# Designing a minibinder for a blue copper protein

The target is a blue (type 1) copper domain-containing protein from Chloroflexota.

Target sequence: MLSGVPWLTGCGGAAEPIVEMGDGVQFDPLTLTVKVGATVTWQNTSTGMVHTATGDPAAVVDPANVRLPAGAAPWDSGPIRGGGSWSYRFDLPGEYRYCCVPHELAGMVATIVVEP

Starting binder sequence: QKLSLEEAIELLRDFKKKGSSIYDFLLKLVLNSDDKEKLRKGFKNYLKYQPDMSEEEKEFYKSKFEEFLRENYQ

Here is the predicted structure of the unmutated complex.
């Protein structure tokens, strides 16, 4: 039944939400759903690409590539080199469309869905 | 019309360079659009984020890609 631990099963927590950015010039997953208050981590797993996670309409070429819920502040990781990472906490529910600035026009766009 | 995957692999072969992401990026770029101006802007933006590439090298690849666009797009 249970080992020697008295009802403290600390292994039940969900894995921290991670979005990978690799040599494939794509966010993985393309859509990630989290609860409000979650912290999402973007990891650059590429060998030599610079990526960004950018939710700022002013920073992109095509405004359709970024959409923020009403009242949400824009956000931008800035350059993330291979092996680097960046994290952001989502405190407002809604749908966040975002992109990678250097790869925007190659179609590197994704979505975070933040549930109440 | 967008290039097929097989066409893109063939036509971009001369961009393939060990240790470089140019080929992999250009493959994704040309599969995403057949608009010459979008393709030009996409590669220009990619080159801005190449911290280890000299300005001379960037200009070489810009010129090489302009020729590619002339040969393969209207």
């Amino acid at each position: 039944m249970l080992s020697g631990v008295p009802w403290l099963t600390g292994c039940g927590g969900a894995a921290e939400p991670i979005v990978e950015m690799g040599d494939g010039v794509q966010f993985d997953p393309l859509t990630l759903t989290v609860k409000v208050g979650a912290t999402v981590t973007w990891q650059n797993t590429s060998t030599g690409m610079v990526h960004t996670a950018t939710g700022d309409p002013a920073a992109v070429v095509d405004p359709a590539n970024v959409r923020l819920p009403a009242g949400a502040a824009p956000w931008d990781s800035g350059p993330i080199r291979g092996g680097g990472s960046w994290s952001y906490r989502f405190d407002l529910p809604g749908e966040y469309r975002y992109c990678c600035v250097p790869h925007e026009l190659a179609g590197m766009v994704a979505t975070i869905v933040v549930e109440p | 019309q967008k290039l097929s995957l097989e066409e893109a692999i063939e036509l971009l072969r001369d961009f393939k360079k060990k240790g470089s992401s140019i080929y992999d990026f250009l493959l994704k770029l040309v599969l995403n659009s057949d608009d010459k101006e979008k393709l030009r802007k996409g590669f220009k933006n990619y080159l801005k984020y190449q911290p280890d590439m000299s300005e001379e090298e960037k200009e070489f690849y810009k010129s090489k890609f302009e020729e590619f666009l002339r040969e393969n797009y209207q």

All structures and binding outcomes here are computer predictions rather than measurements.

## Y46F

Problem: What happens when Y46F removes a hydroxyl from helix 3 of the starting binder?

Solution: Predicted affinity increases sharply. The tyrosine only grazes the target's P102 and H103, whereas phenylalanine packs against H103. Burying a hydroxyl without a hydrogen-bond partner is costly, so the plain ring may settle into this spot more easily. This candidate becomes the parent, the design on which the next mutations are made.

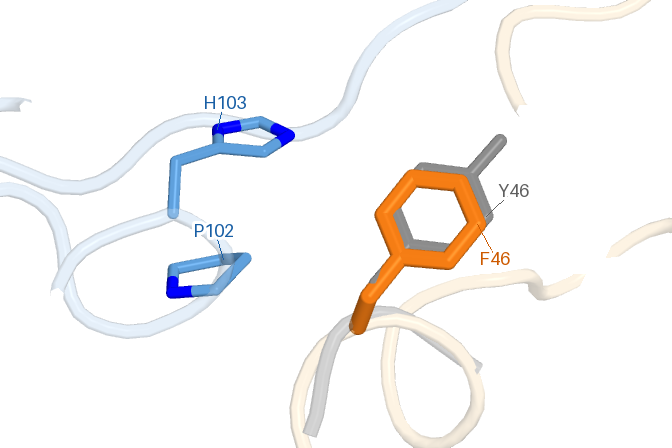
Y46F beside target residues P102 and H103, with the old side chain in gray, the new one in orange and the target's residues in blue. Throughout, dashed lines are the polar contacts of just the one model drawn; a bond that most other predictions lack is treated as absent in the text.

## L29A

Problem: How does the parent respond to a smaller side chain in helix 2, L29A?

Solution: Predicted affinity increases. Leucine touches the target's L105 and A106, while alanine touches only L105, but the neighbors rearrange. The binder's F25 gains L105, its K28 moves from the target's V25 to A106, and its N32 trades packing on A106 for a hydrogen bond to that residue's backbone. The binder's S21 loses the target's M49.

The smaller side chain probably lets helix 2 seat differently against the target. L29A is carried forward.

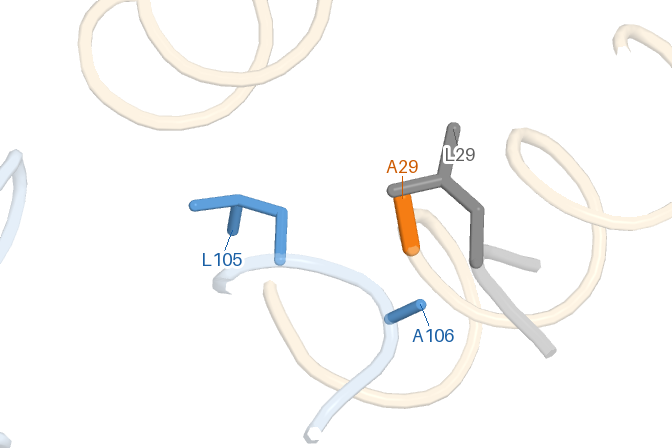
L29A with target residues L105 and A106.

## K38V

Problem: What does K38V, a swap from charged to hydrophobic in helix 3, do?

Solution: Predicted affinity stays about the same. Lysine packs on the target's V61 and D62 and forms a salt bridge with D62. Valine keeps V61 and adds L105, but gives up D62, and the binder's N32 loses its hydrogen bond to the target's A106 backbone. Gains and losses may cancel, and the parent stands.

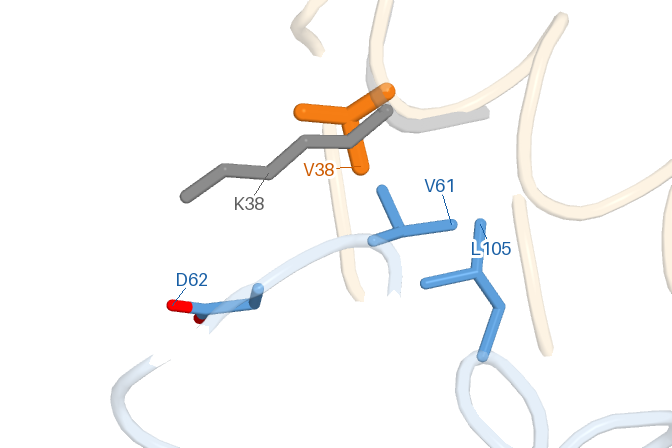
K38V with target residues V61, D62 and L105.

## K38Y

Problem: And what about an aromatic ring at the same position, K38Y?

Solution: There is little change in predicted affinity. Tyrosine cannot form the salt bridge, but it packs on the target's V61, D62, E104 and L105 and hydrogen bonds to N65. A wider footprint does not automatically improve a design. The parent keeps K38.

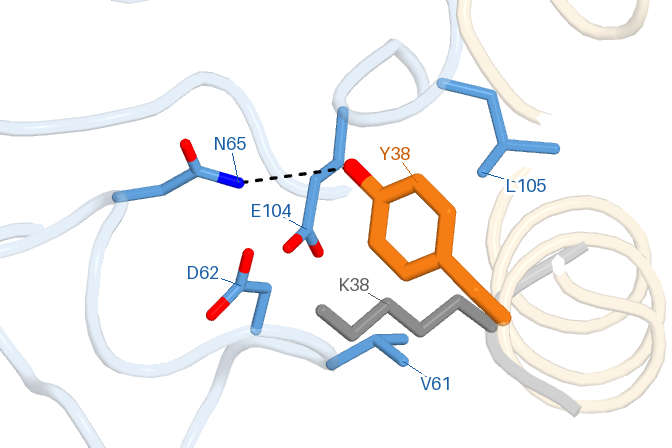
K38Y with target residues V61, D62, N65, E104 and L105.

## I22V, N32L and P51L

Problem: How does a candidate fare with I22V and N32L in helix 2 and P51L in the loop after helix 3?

Solution: Together they increase predicted affinity. Binder position 22 has no stable target contact before or after. N32L replaces hydrogen bonds to the backbone of the target's L105 and A106 with packing on A106. P51L keeps the target's V50 and also reaches R81.

Extra nonpolar contact could explain the gain, since surface hydrogen bonds must compete with water, but no single mutation can be credited. All three enter the parent.

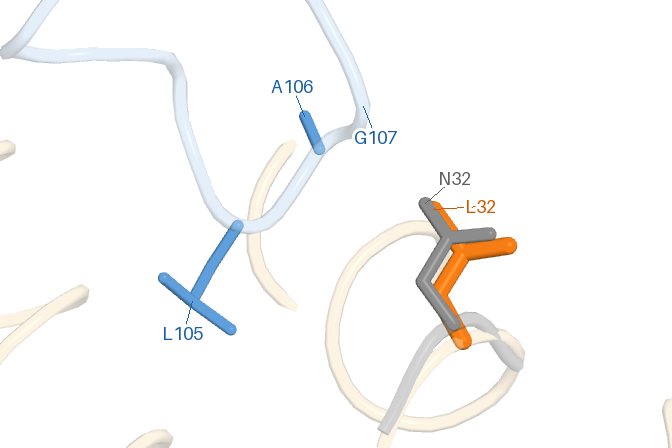
N32L with target residues L105, A106 and G107.

## F25Y

Problem: What follows from adding a hydroxyl in helix 2 with F25Y?

Solution: Predicted affinity holds roughly steady. Phenylalanine packs on the target's H103, L105 and A106, and tyrosine retains H103 and A106. This site seems to accept either ring, unlike binder position 46, where the hydroxyl matters. F25 stays.

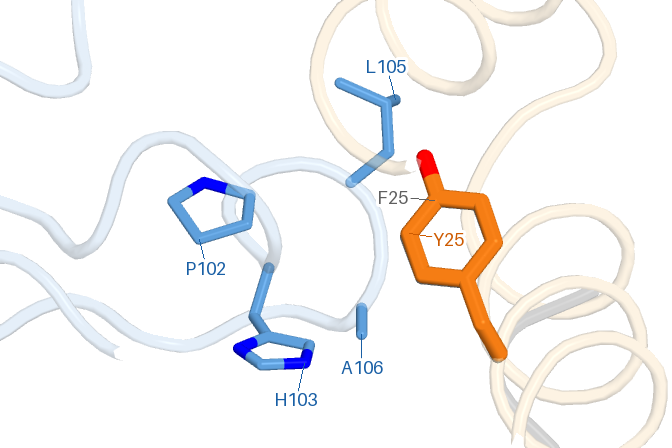
F25Y with target residues P102, H103, L105 and A106.

## K28L, L32F and D52L

Problem: What is the combined effect of K28L and L32F in helix 2 and D52L in the loop?

Solution: A large decrease in predicted affinity follows. The binder's L28 touches the target's A106 just as lysine does, and its F32 reaches G107 as well as A106. D52L removes a salt bridge to the target's R81 and leaves no lasting contact in its place.

That lost charge pair is a plausible cause, though the bulkier ring or the missing lysine could also contribute. The candidate is set aside.

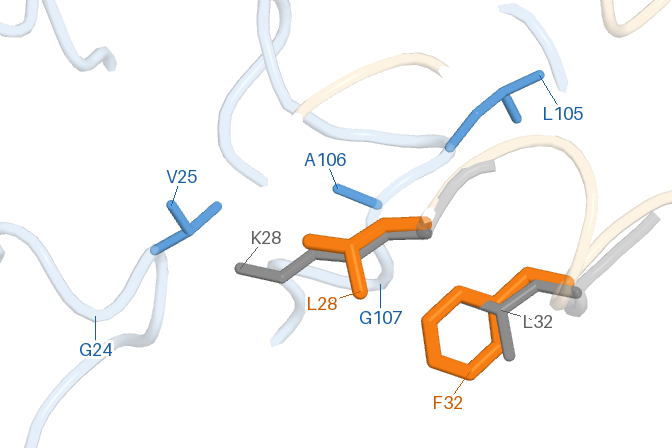
K28L and L32F with target residues G24, V25, L105, A106 and G107.

## K41Y

Problem: How does K41Y, in helix 3, compare with the parent?

Solution: The two are about level in predicted affinity. Lysine and tyrosine both pack on the target's V61. Lysine's hydrocarbon stem may already supply the nonpolar surface that this valine can use, so the parent keeps K41.

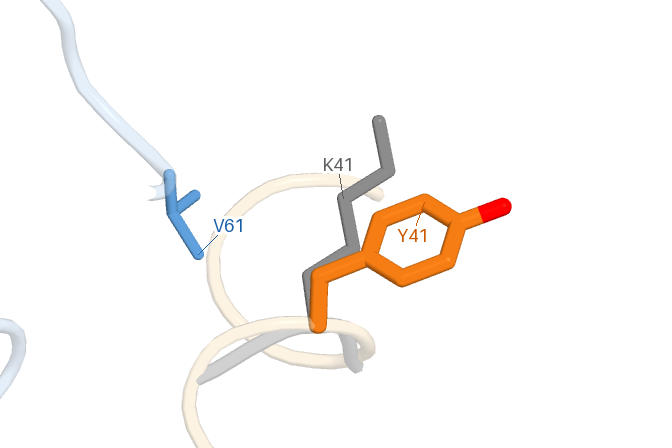
K41Y with target residue V61.

## F25I

Problem: What happens when F25I puts a branched aliphatic side chain in helix 2?

Solution: Predicted affinity decreases. Isoleucine holds on to the target's L105 but loses H103 and A106, both of which phenylalanine and tyrosine reach. The position therefore appears to need the length and flat face of a ring, beyond simple hydrophobicity. The mutation is dropped.

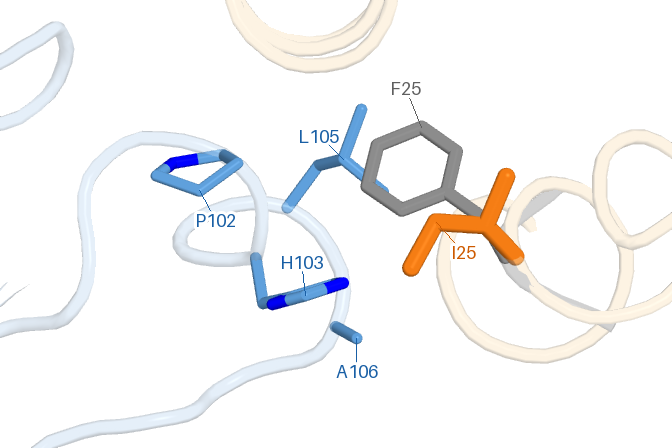
F25I with target residues P102, H103, L105 and A106.

## F25L, F46R and L51N

Problem: Where do F25L in helix 2, F46R in helix 3 and L51N in the loop take the design?

Solution: Predicted affinity decreases steeply, and the binder can no longer be placed reliably on the target. In the parent, both phenylalanines pack on the target's H103, while the binder's L51 lies against V50 and R81. Removing both rings and adding charged and polar groups probably disrupts that packing, although each mutation's share is unknown. The parent is retained.

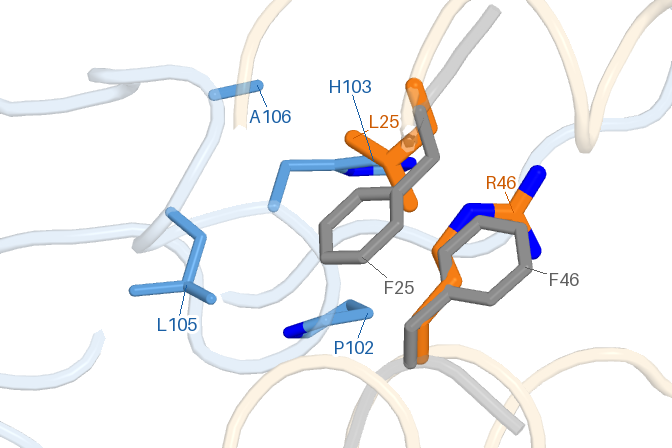
F25L and F46R with target residues P102, H103, L105 and A106.

## K38L, G42A and Y49L

Problem: What comes of three mutations along helix 3, K38L, G42A and Y49L?

Solution: The result is a major decrease in predicted affinity, with no trustworthy binding pose. The parent's Y49 spans the target's V50, T52, P79, V101 and P102, a surface leucine may be too small to cover. Its G42 lightly brushes the target's V61, P102 and L105, so an added methyl might crowd them.

Losing the K38 salt bridge is a less likely explanation, since valine and tyrosine are tolerated there. None of these mutations is kept.

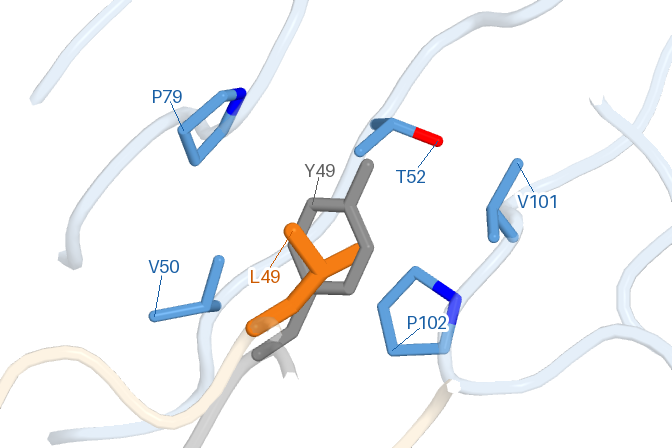
Y49L with target residues V50, T52, P79, V101 and P102.

## A29G, K38I and Y49F

Problem: How does the binder take A29G in helix 2 alongside K38I and Y49F in helix 3?

Solution: This combination decreases predicted affinity. The binder's F49 preserves the tyrosine's packing, and its I38 keeps the target's V61 without the D62 salt bridge. Its G29 makes only faint contact with the target's L105, which the binder's L39 now touches.

Glycine removes a packing methyl and tends to destabilize helices, making A29G a suspect, but a role for the other mutations cannot be excluded. The parent remains in place.

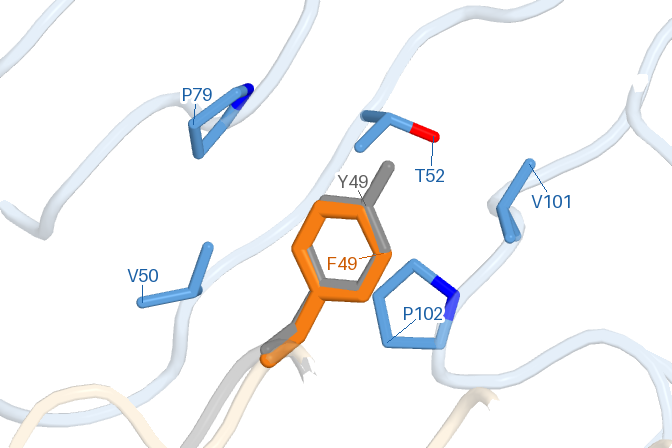
Y49F with target residues V50, T52, P79, V101 and P102.

## K41W, Y49R and D52F

Problem: What do K41W and Y49R in helix 3 do when joined by D52F in the loop?

Solution: They decrease predicted affinity heavily and leave the binding pose uncertain. K41W adds bulk where the parent meets the target's V61, and Y49R brings charge to a largely nonpolar patch. D52F removes the acidic partner of the target's R81, so the new arginine might also face repulsion. These possibilities cannot be separated, and the candidate goes no further.

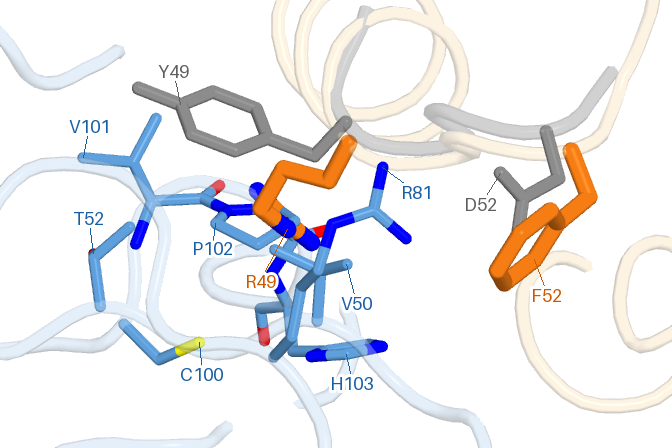
Y49R and D52F, laid onto the parent's pose, with target residues V50, T52, R81, C100, V101, P102 and H103.

## K28N, A29V and N45K

Problem: What is the outcome of K28N and A29V in helix 2 plus N45K in helix 3?

Solution: Predicted affinity shows a large decrease. The binder's N28 and V29 still touch the target's A106 and L105, respectively. Its K45 keeps the asparagine's contact with the target's V101, adds V60 and V61, and hydrogen bonds to the A59 backbone. However, the binder's F25 loses the target's L105.

The contacts alone do not explain so large a drop. Valine may unsettle helix 2, consistent with alanine outperforming the larger leucine there, but that effect is not isolated. The parent is unchanged.

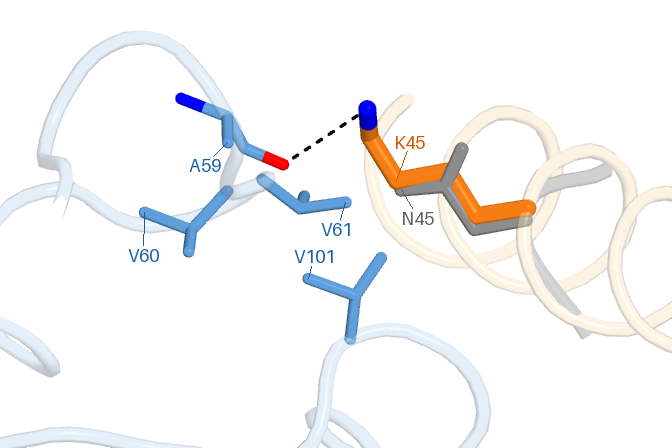
N45K with target residues A59, V60, V61 and V101.

## L32A, F46L and Y49T

Problem: How do smaller side chains fare, with L32A in helix 2 and F46L and Y49T in helix 3?

Solution: Predicted affinity decreases greatly, and no dependable pose emerges. The parent uses these positions to cover the target's A106, H103 and the patch around V50 and P102. Shrinking them all at once probably leaves too little matching surface. These mutations are discarded.

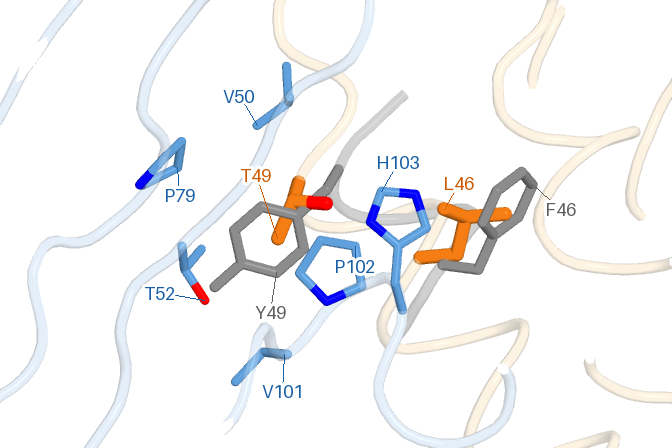
Y49T and F46L with target residues V50, T52, P79, V101, P102 and H103.

## K38Q

Problem: What does a neutral, polar side chain in helix 3, K38Q, change?

Solution: Predicted affinity barely moves. Glutamine keeps the packing on the target's V61 and loses the salt bridge to D62. As with valine and tyrosine, that charge pair appears dispensable, perhaps because water weakens it. The parent keeps its lysine.

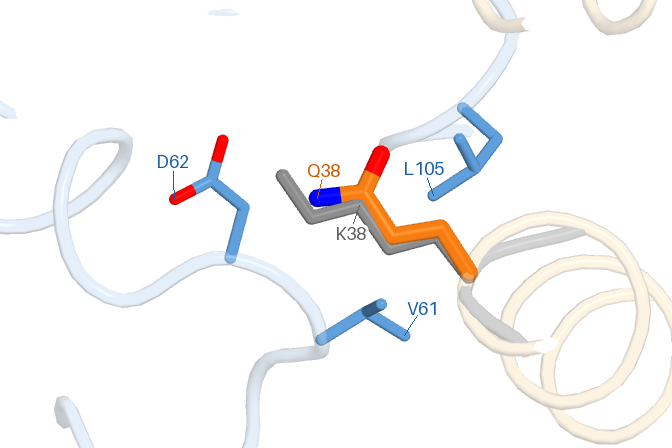
K38Q with target residues V61, D62 and L105.

## The final design

The best design carries I22V, L29A, N32L, Y46F and P51L. Its predicted affinity is far higher than that of the starting binder, and its interface is modelled with confidence.

Final binder sequence: QKLSLEEAIELLRDFKKKGSSVYDFLLKAVLLSDDKEKLRKGFKNFLKYQLDMSEEEKEFYKSKFEEFLRENYQ

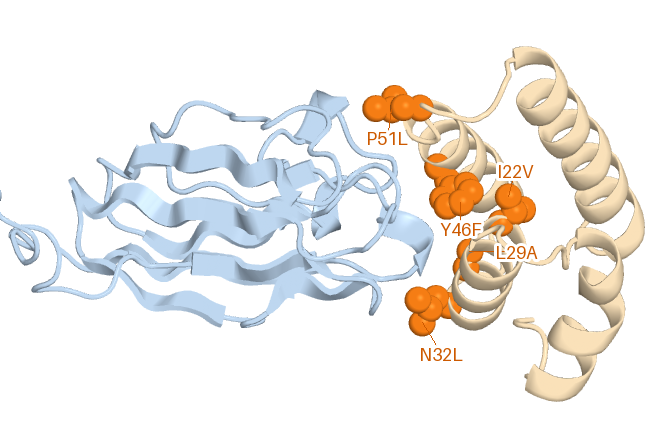
The final complex, with the target in pale blue, the binder in pale orange and the side chains that differ from the start as orange spheres.

## What this target wants

The predictions favor aromatic packing around the target's H103. Binder position 46 prefers phenylalanine to tyrosine, while position 25 accepts either ring and does less well with isoleucine. Beside the target's L105, binder position 29 favors alanine. Leucines at binder positions 32 and 51, facing the target's A106 and its V50 and R81, are supported as part of a group.

The predictions also favor keeping the binder's Y49 over the target's V50, T52, P79, V101 and P102, and its D52 paired with the target's R81. Neither is mutated alone, so that evidence is less direct. Binder positions 38 and 41, by the target's V61, are more forgiving, with no predicted gain from the single substitutions tried.

The changes to avoid are those that strip rings from binder positions 25, 46 and 49 and, more tentatively, those that put charge on the nonpolar patches or remove the acid facing the target's R81.